Residue replacements in a minibinder against Novosphingobium S-adenosyl-L-homocysteine hydrolase

The binder covers a mostly helical surface of S-adenosyl-L-homocysteine hydrolase from Novosphingobium, where nonpolar side chains lie among charged residues and adjoining loops. All structures and binding effects described here are computed, and none has been measured.

Target sequence, possibly a single domain: MRKVAGARKALPRLAGVLACGLFIATRMSQAAAMPTVDGAEQLHRLDVMLQVTSKHCSGSSSDFRSAYAAFSQAHRSAIAKAAQQLRAQLVQRHGSIAAASAFERMNARLAAQYRGGHPWLDCEELQTVTRGLAMVQGSATLIEAADQILPKRQATRFATTRD

Starting binder, 83 residues: MDKKKKKKRFKKIASIFFKMLLIFLKIFRKNYEKGGGKGKKKNRKIFELFESLFDYMIEFKKNPKKAEELAEEFAEELEELED

Computed backbone of the complex, before any changes:
Amino acid sequence: MRKVAGARKALPRLAGVLACGLFIATRMSQAAAMPTVDGAEQLHRLDVMLQVTSKHCSGSSSDFRSAYAAFSQAHRSAIAKAAQQLRAQLVQRHGSIAAASAFERMNARLAAQYRGGHPWLDCEELQTVTRGLAMVQGSATLIEAADQILPKRQATRFATTRD
Amino acid sequence: MDKKKKKKRFKKIASIFFKMLLIFLKIFRKNYEKGGGKGKKKNRKIFELFESLFDYMIEFKKNPKKAEELAEEFAEELEELED
Repeated sequence: MRKVAGARKALPRLAGVLACGLFIATRMSQAAAMPTVDGAEQLHRLDVMLQVTSKHCSGSSSDFRSAYAAFSQAHRSAIAKAAQQLRAQLVQRHGSIAAASAFERMNARLAAQYRGGHPWLDCEELQTVTRGLAMVQGSATLIEAADQILPKRQATRFATTRD
Repeated sequence: MDKKKKKKRFKKIASIFFKMLLIFLKIFRKNYEKGGGKGKKKNRKIFELFESLFDYMIEFKKNPKKAEELAEEFAEELEELED
């Protein structure tokens, strides 16, 4: 039902919203920020969440595994770098022998967290968002998006050490 | 024409698109954090707008001049919509 109406009415509104400019250009001067330790964790968590929810949604009408593949390919280097930085952090914390299992336990916990889906985005919304994230340029910008998608309690920069 | 000029335009549009993406993500998160978290008509309208925004980005790659014209018209209407 929604398909027909949305297509024709949305084009003009979309254009206007984009042209609104939103002053964004003035504030976000360069977005050349380097990923920090917190940023690496956020990017890794975003990647795991999208991967797990894409599998969860594969049984629905909004299977977005191809969108996740596009996202993963577009950000391949940033995602790999984030995982690398996170593993290095775990080595410092637990030693090199225990770090690998700590990393796997973290990923297992993340997977379990999202195995039933995302807390406030359904599969159709995740599909559209994931397609949009694949088009984002810059890891700083991607990390900012992760801050909005991931539950805040788990991603807060000051409470992370004991998790 | 101008591969160079077309590239500059696309980068501008992409930057605007990303800012809009962040705004929609913030709205969805805010609705969840209010504790009500229902997929109300408001959330659906916001999602439909975001989907249309994505379709607009795709259309812009095909016809950037048309997209630019539509953006100007919508900006005027959006200003009037500000309560």

Binder helix 1 initially runs along target residues between W120 and K152, helix 2 lies against the stretch from E124 to M135, and helix 3 reaches target R13 and L14. Every replacement is in the binder. Each mutant is built on the running best, which changes only where stated.

Mutant 1. Y32E changes a helix 1 tyrosine resting on target W120, and L49E a helix 2 leucine with no stable target contact. According to the prediction, this variant binds the target worse than the running best. The binder shifts, with E32 still against W120 and E49 unengaged. A carboxylate may be a poor neighbor for the indole ring, although either replacement could be responsible.

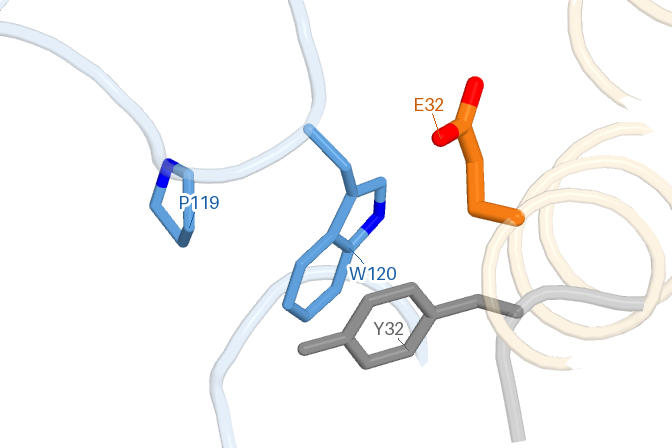
Y32E beside target P119 and W120, with the old side chain gray, the new one orange and target residues blue. Here and below, any dashes link polar atoms that lie close in one sampled model; the text goes by what most predictions agree on, which may be fewer bonds.

Mutant 2. F47N replaces a helix 2 ring lying across target E124, E125 and T128, and F74Q a helix 3 ring touching target L14. The binder with both is expected to bind far less avidly than the running best. It cannot be placed reliably on the target. Losing two large nonpolar groups plausibly weakens the interface, the binder's fold or both.

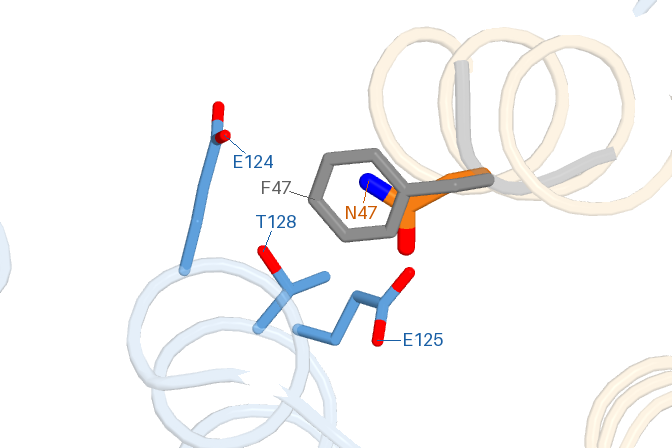
F47N, overlaid on the earlier pose, with target E124, E125 and T128.

Mutant 3. S52N in helix 2 and A75L in helix 3 alter residues without lasting target contacts. Once they are made, the binder is predicted to grip about as tightly as the running best. The pose moves, but neither new residue engages the target, which probably explains the tolerance.

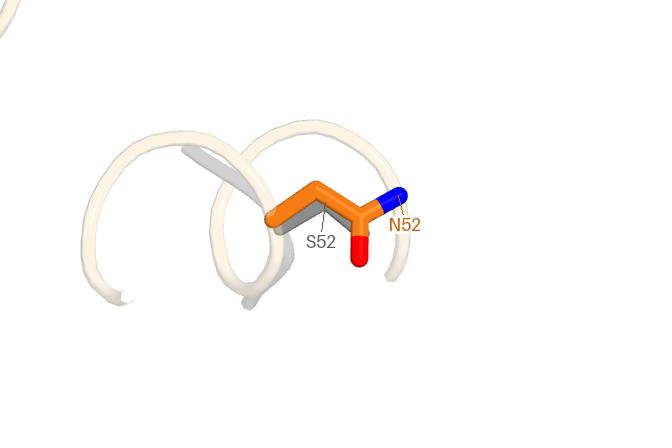
S52N, with the old binder overlaid on the new pose and no target residue near enough to draw.

Mutant 4. Y56W in helix 2 and L78V in helix 3 also change residues that have no consistent target partner. With these applied, modelled binding is reduced. The binder repositions, and neither residue gains a contact, so the contacts leave the loss unexplained.

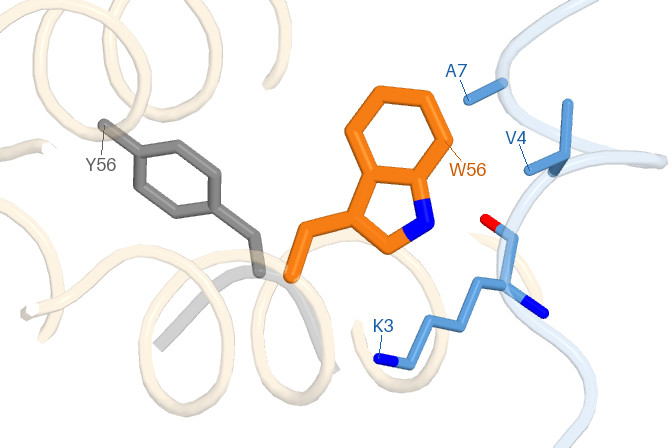
Y56W with target K3, V4 and A7, the old binder overlaid on the new pose.

Mutant 5. F18N and F28M replace helix 1 rings, the first against target V136 and T141, the second against target L121 and E125. Under these replacements, predicted affinity moves upward, and both are carried forward. In a shifted pose, N18 keeps target T141 and hydrogen-bonds to the Q137 backbone, while binder M28 keeps target L121. Binder A14, F17 and L22 gain contacts with target Q137, M135 and T141, respectively. A small amide may suit the loop's polar backbone better than a ring does, but neither replacement is tested alone.

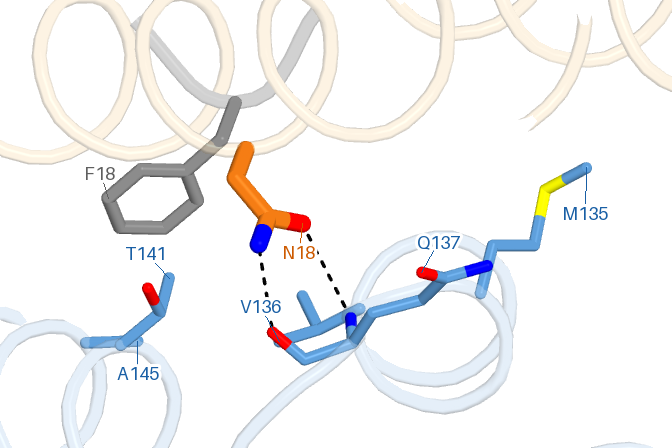
F18N among target M135, V136, Q137, T141 and A145.

Mutant 6. I23L alters a helix 1 residue touching target I24 and M28, and E76G a helix 3 residue with no stable target contact. The resulting binder should, by computation, bind about as avidly as the running best. The pose shifts, L23 loses both partners, and packing against target L18 and T128 is trimmed elsewhere. These particular contacts seem to contribute little.

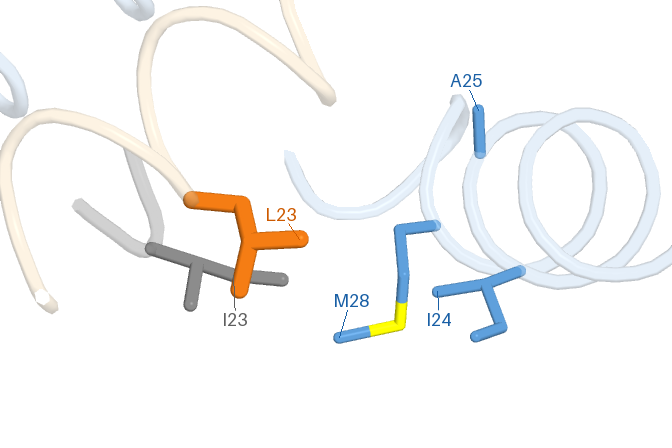
I23L near target I24, A25 and M28.

Mutant 7. Y32I replaces the tyrosine on target W120, and D55Y an unengaged helix 2 aspartate. Once both are made, the modelled grip is about as tight as that of the running best. I32 stays on W120 in an adjusted pose, binder K40 hydrogen-bonds to that tryptophan's backbone, and Y55 finds no partner. An uncharged, nonpolar side chain may be adequate beside the indole.

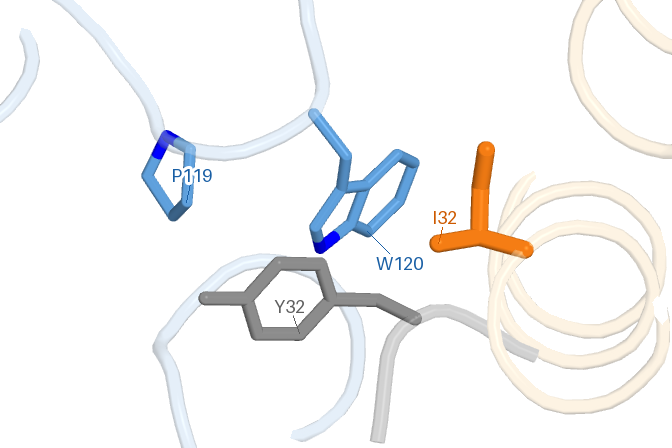
Y32I beside target P119 and W120.

Mutant 8. In helix 3, E68P replaces a glutamate touching target R13, and E76Q one without a target partner. With these applied, predicted binding is maintained. Neither new residue holds a contact, suggesting that the one with R13 is dispensable.

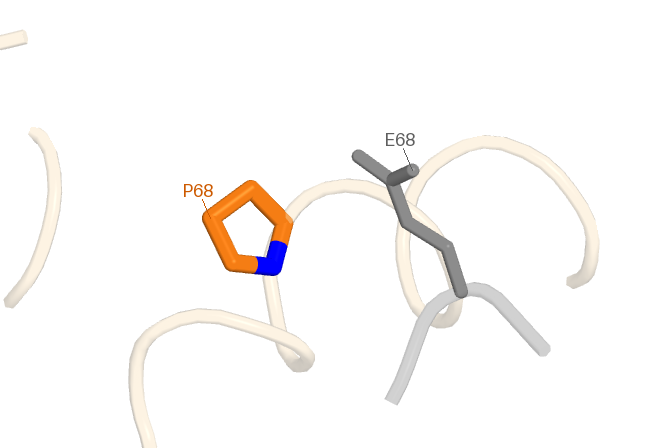
E68P, with the old binder overlaid on the new pose and no target residue within drawing range.

Mutant 9. L21D changes a helix 1 leucine that grazes target G132, L133 and V136, while E72D shortens a helix 3 residue against target R13. Under this pair, computed affinity falls steeply. No dependable pose emerges. Burying a carboxylate on a nonpolar patch would be costly, though a contribution from E72D cannot be excluded.

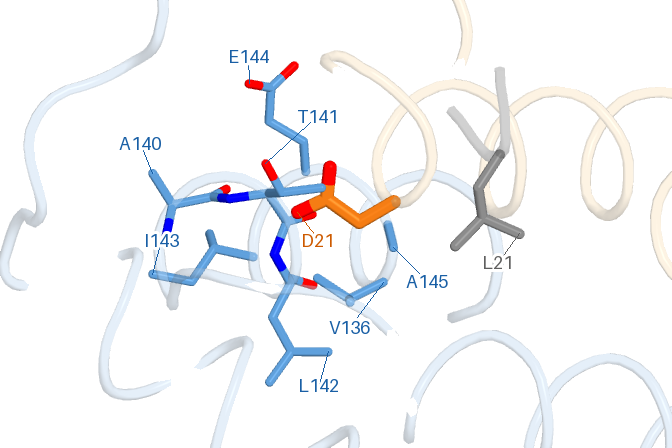
L21D, overlaid on the earlier pose, with target V136 and A140 through A145.

Mutant 10. In helix 1, R9I replaces an arginine brushing target L14, and I23Y the isoleucine on target I24 and M28. According to the prediction, this variant binds much like the running best. I9 has no stable contact, and Y23 retains only target I24. This edge of the interface again appears permissive.

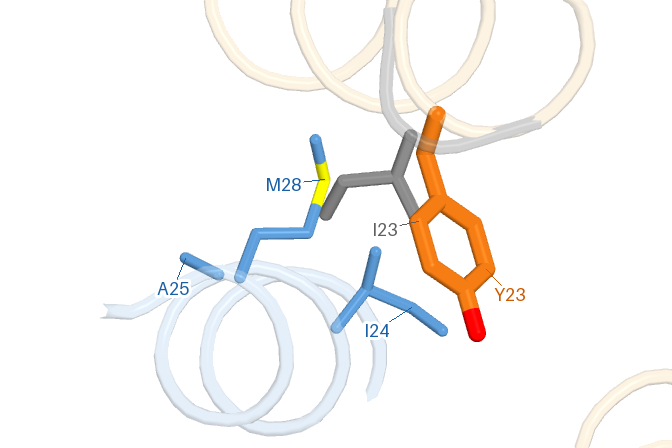
I23Y near target I24, A25 and M28.

Mutant 11. R29N removes a helix 1 arginine that lies on target W120 and hydrogen-bonds to the backbones of D147, Q148 and L150. A71P changes a helix 3 alanine skimming target V17. The binder with both is expected to bind about as avidly as the running best. After a shift, N29 only grazes target W120 and Q148, and P71 has no partner. The arginine's hydrogen bonds may do little more than repay the cost of shedding water.

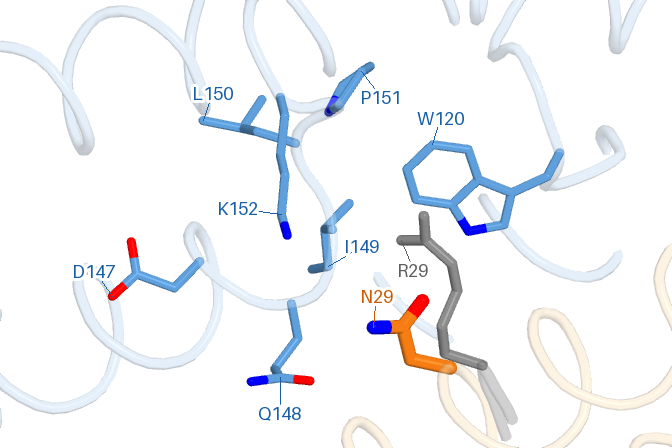
R29N with target W120 and D147 through K152.

Mutant 12. In helix 1, I16D replaces an isoleucine on target L18, and L21F the leucine just reaching target G132, L133 and V136. Once they are made, the binder is predicted to grip more tightly, and it becomes the running best. F21 settles against all three residues, while D16 has no stable contact. In the altered pose, binder Y32 also meets target L121 and hydrogen-bonds to E125. The ring plausibly fills nonpolar space above the glycine, consistent with the loss accompanying aspartate there, but its effect is not separated from that of I16D.

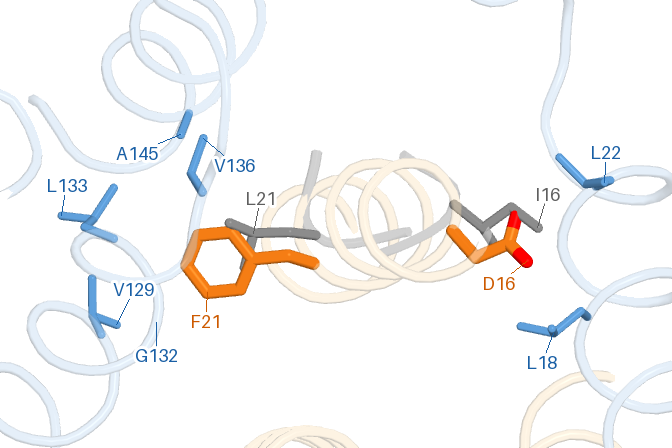
L21F and I16D with target L18, L22, V129, G132, L133, V136 and A145.

Mutant 13. F17V shrinks a helix 1 residue covering target G132, M135 and V136, and E72Y changes a helix 3 glutamate that now lacks a target partner. With these applied, modelled binding is reduced. The binder moves, neither new residue holds a contact, and binder N18 loses a hydrogen bond to target T141. Valine may be too short to reach the patch, although E72Y could also matter.

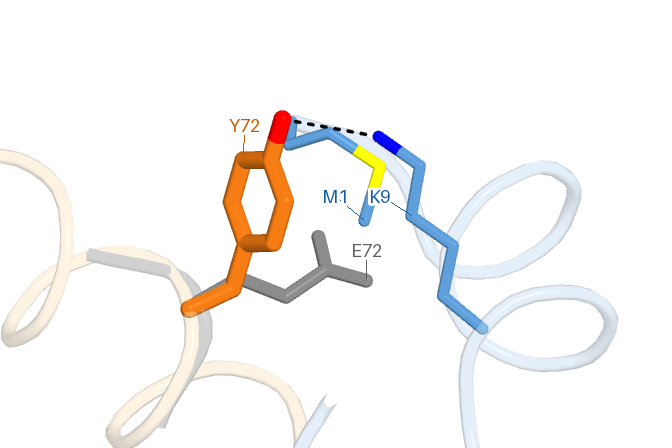
E72Y with target M1 and K9, the old binder overlaid on the new pose.

Mutant 14. A14Q lengthens a helix 1 residue lightly touching target Q137, and A67I enlarges an unengaged helix 3 residue. Under these replacements, predicted affinity rises, and both are kept. The pose adjusts, with Q14 lying against target Q137 and hydrogen-bonding to the M135 backbone, while I67 has no target partner. A further amide anchor near the loop may help, as might an effect of I67 within the binder.

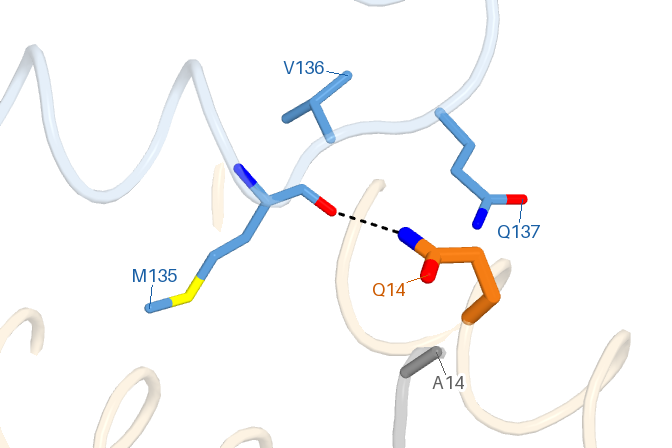
A14Q beside target M135, V136 and Q137.

Mutant 15. I23L changes a residue now without a stable target contact. Y32K replaces the tyrosine that rests on target W120 and L121 and hydrogen-bonds to E125. According to the prediction, this variant binds worse than the running best. L23 brushes target G21 and I24. K32 keeps target W120 and forms a salt bridge with E125, while binder K40 loses its own bridge to that glutamate. Trading one bridge for another may not compensate for the missing ring, though Y32K is not tested alone.

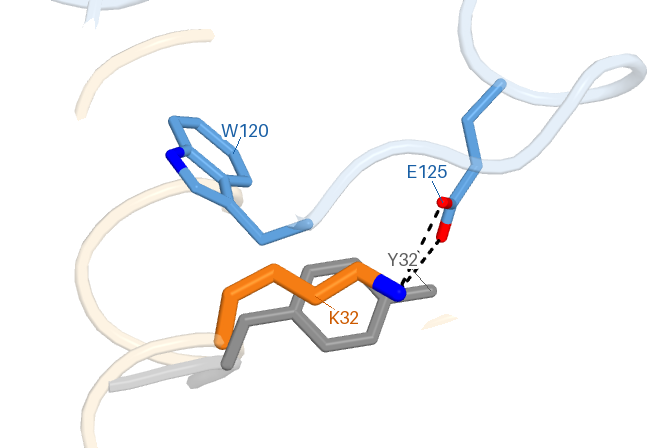
Y32K with target W120 and E125, the old binder overlaid on the new pose.

Mutant 16. Q14S shortens the glutamine that touches target Q137 and bonds to the M135 backbone, and I58W enlarges a helix 2 residue against target M135. The binder with both is expected to bind far less avidly than the running best. In the shifted pose, S14 lacks the hydrogen bond and scarcely reaches Q137, and W58 holds no contact. Releasing M135 at both positions is a likely cause.

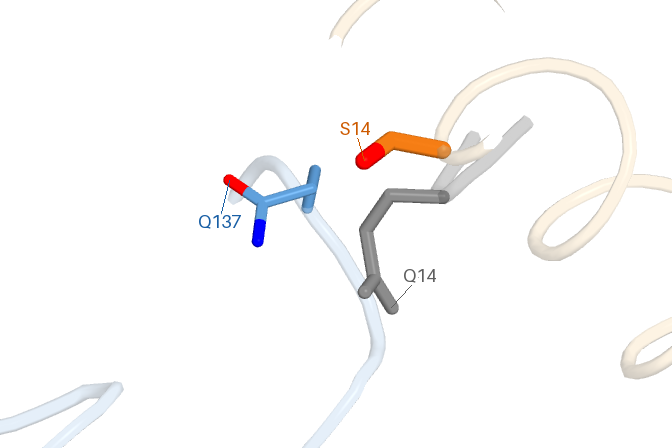
Q14S with target Q137, the old binder overlaid on the new pose.

Mutant 17. In helix 2, E51R reverses the charge of a residue that hydrogen-bonds to target T128 and forms a salt bridge with R131, while L53I alters an unengaged leucine. Once they are made, the binder is predicted to grip far more loosely than the running best. The pose shifts, R51 keeps a bond to target T128 and pairs with E124 instead, and I53 remains unengaged. A positive charge near target R131 may be unfavorable, and the β-branched isoleucine may weaken the helix.

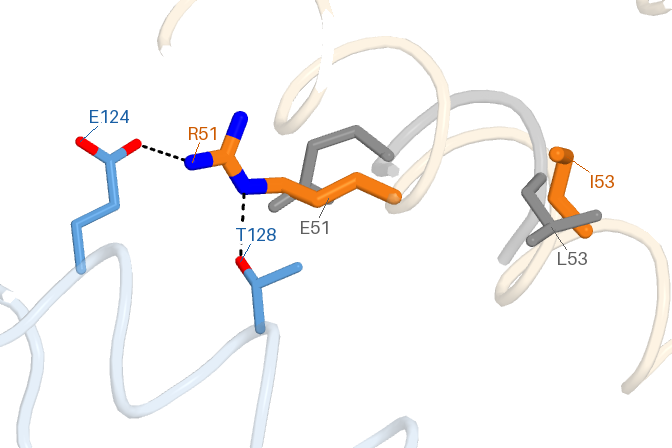
E51R and L53I with target E124 and T128, the old binder overlaid on the new pose.

The best design overall is mutant 14, which carries A14Q, I16D, F18N, L21F, F28M and A67I. It is predicted to bind far better than the starting binder, with a confidently modelled interface.

Final sequence: MDKKKKKKRFKKIQSDFNKMFLIFLKIMRKNYEKGGGKGKKKNRKIFELFESLFDYMIEFKKNPKKIEELAEEFAEELEELED

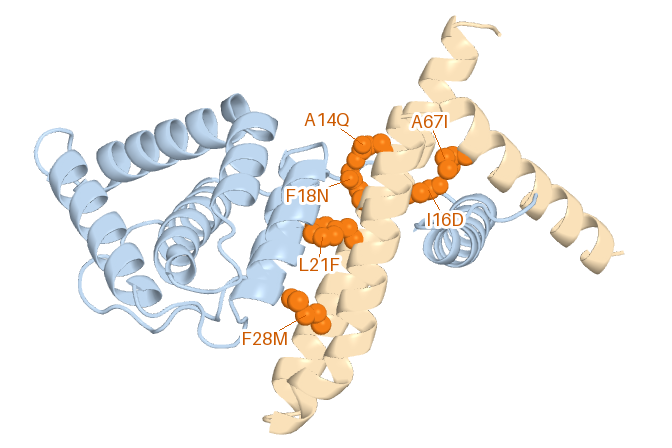
The final complex, with the target pale blue, the binder pale orange and side chains that differ from the start as orange spheres.

The predictions favor a broad nonpolar center. Binder F17, F21 and F54 cover the target patch formed by G132, L133, M135 and V136, and binder I58 adjoins M135. Binder F47 and F50 lie over target T128, while binder L22 and L25 meet the helix around target A145. At the rim, they favor polar groups with the right reach and charge: amides at binder positions 14 and 18 for the target backbone at M135 and Q137, and glutamate at 51 for target T128 and R131. Beside target W120, binder position 32 does best uncharged, as tyrosine or isoleucine. Binder positions 23 and 29 and several in helix 3 appear tolerant.

Because the replacements come in pairs, these assignments remain inferences. Within that limit, the predictions disfavor aspartate at binder position 21, either charge at 32, arginine at 51, serine at 14 together with tryptophan at 58, and loss of the aromatic rings at 17 or at 47 and 74 together.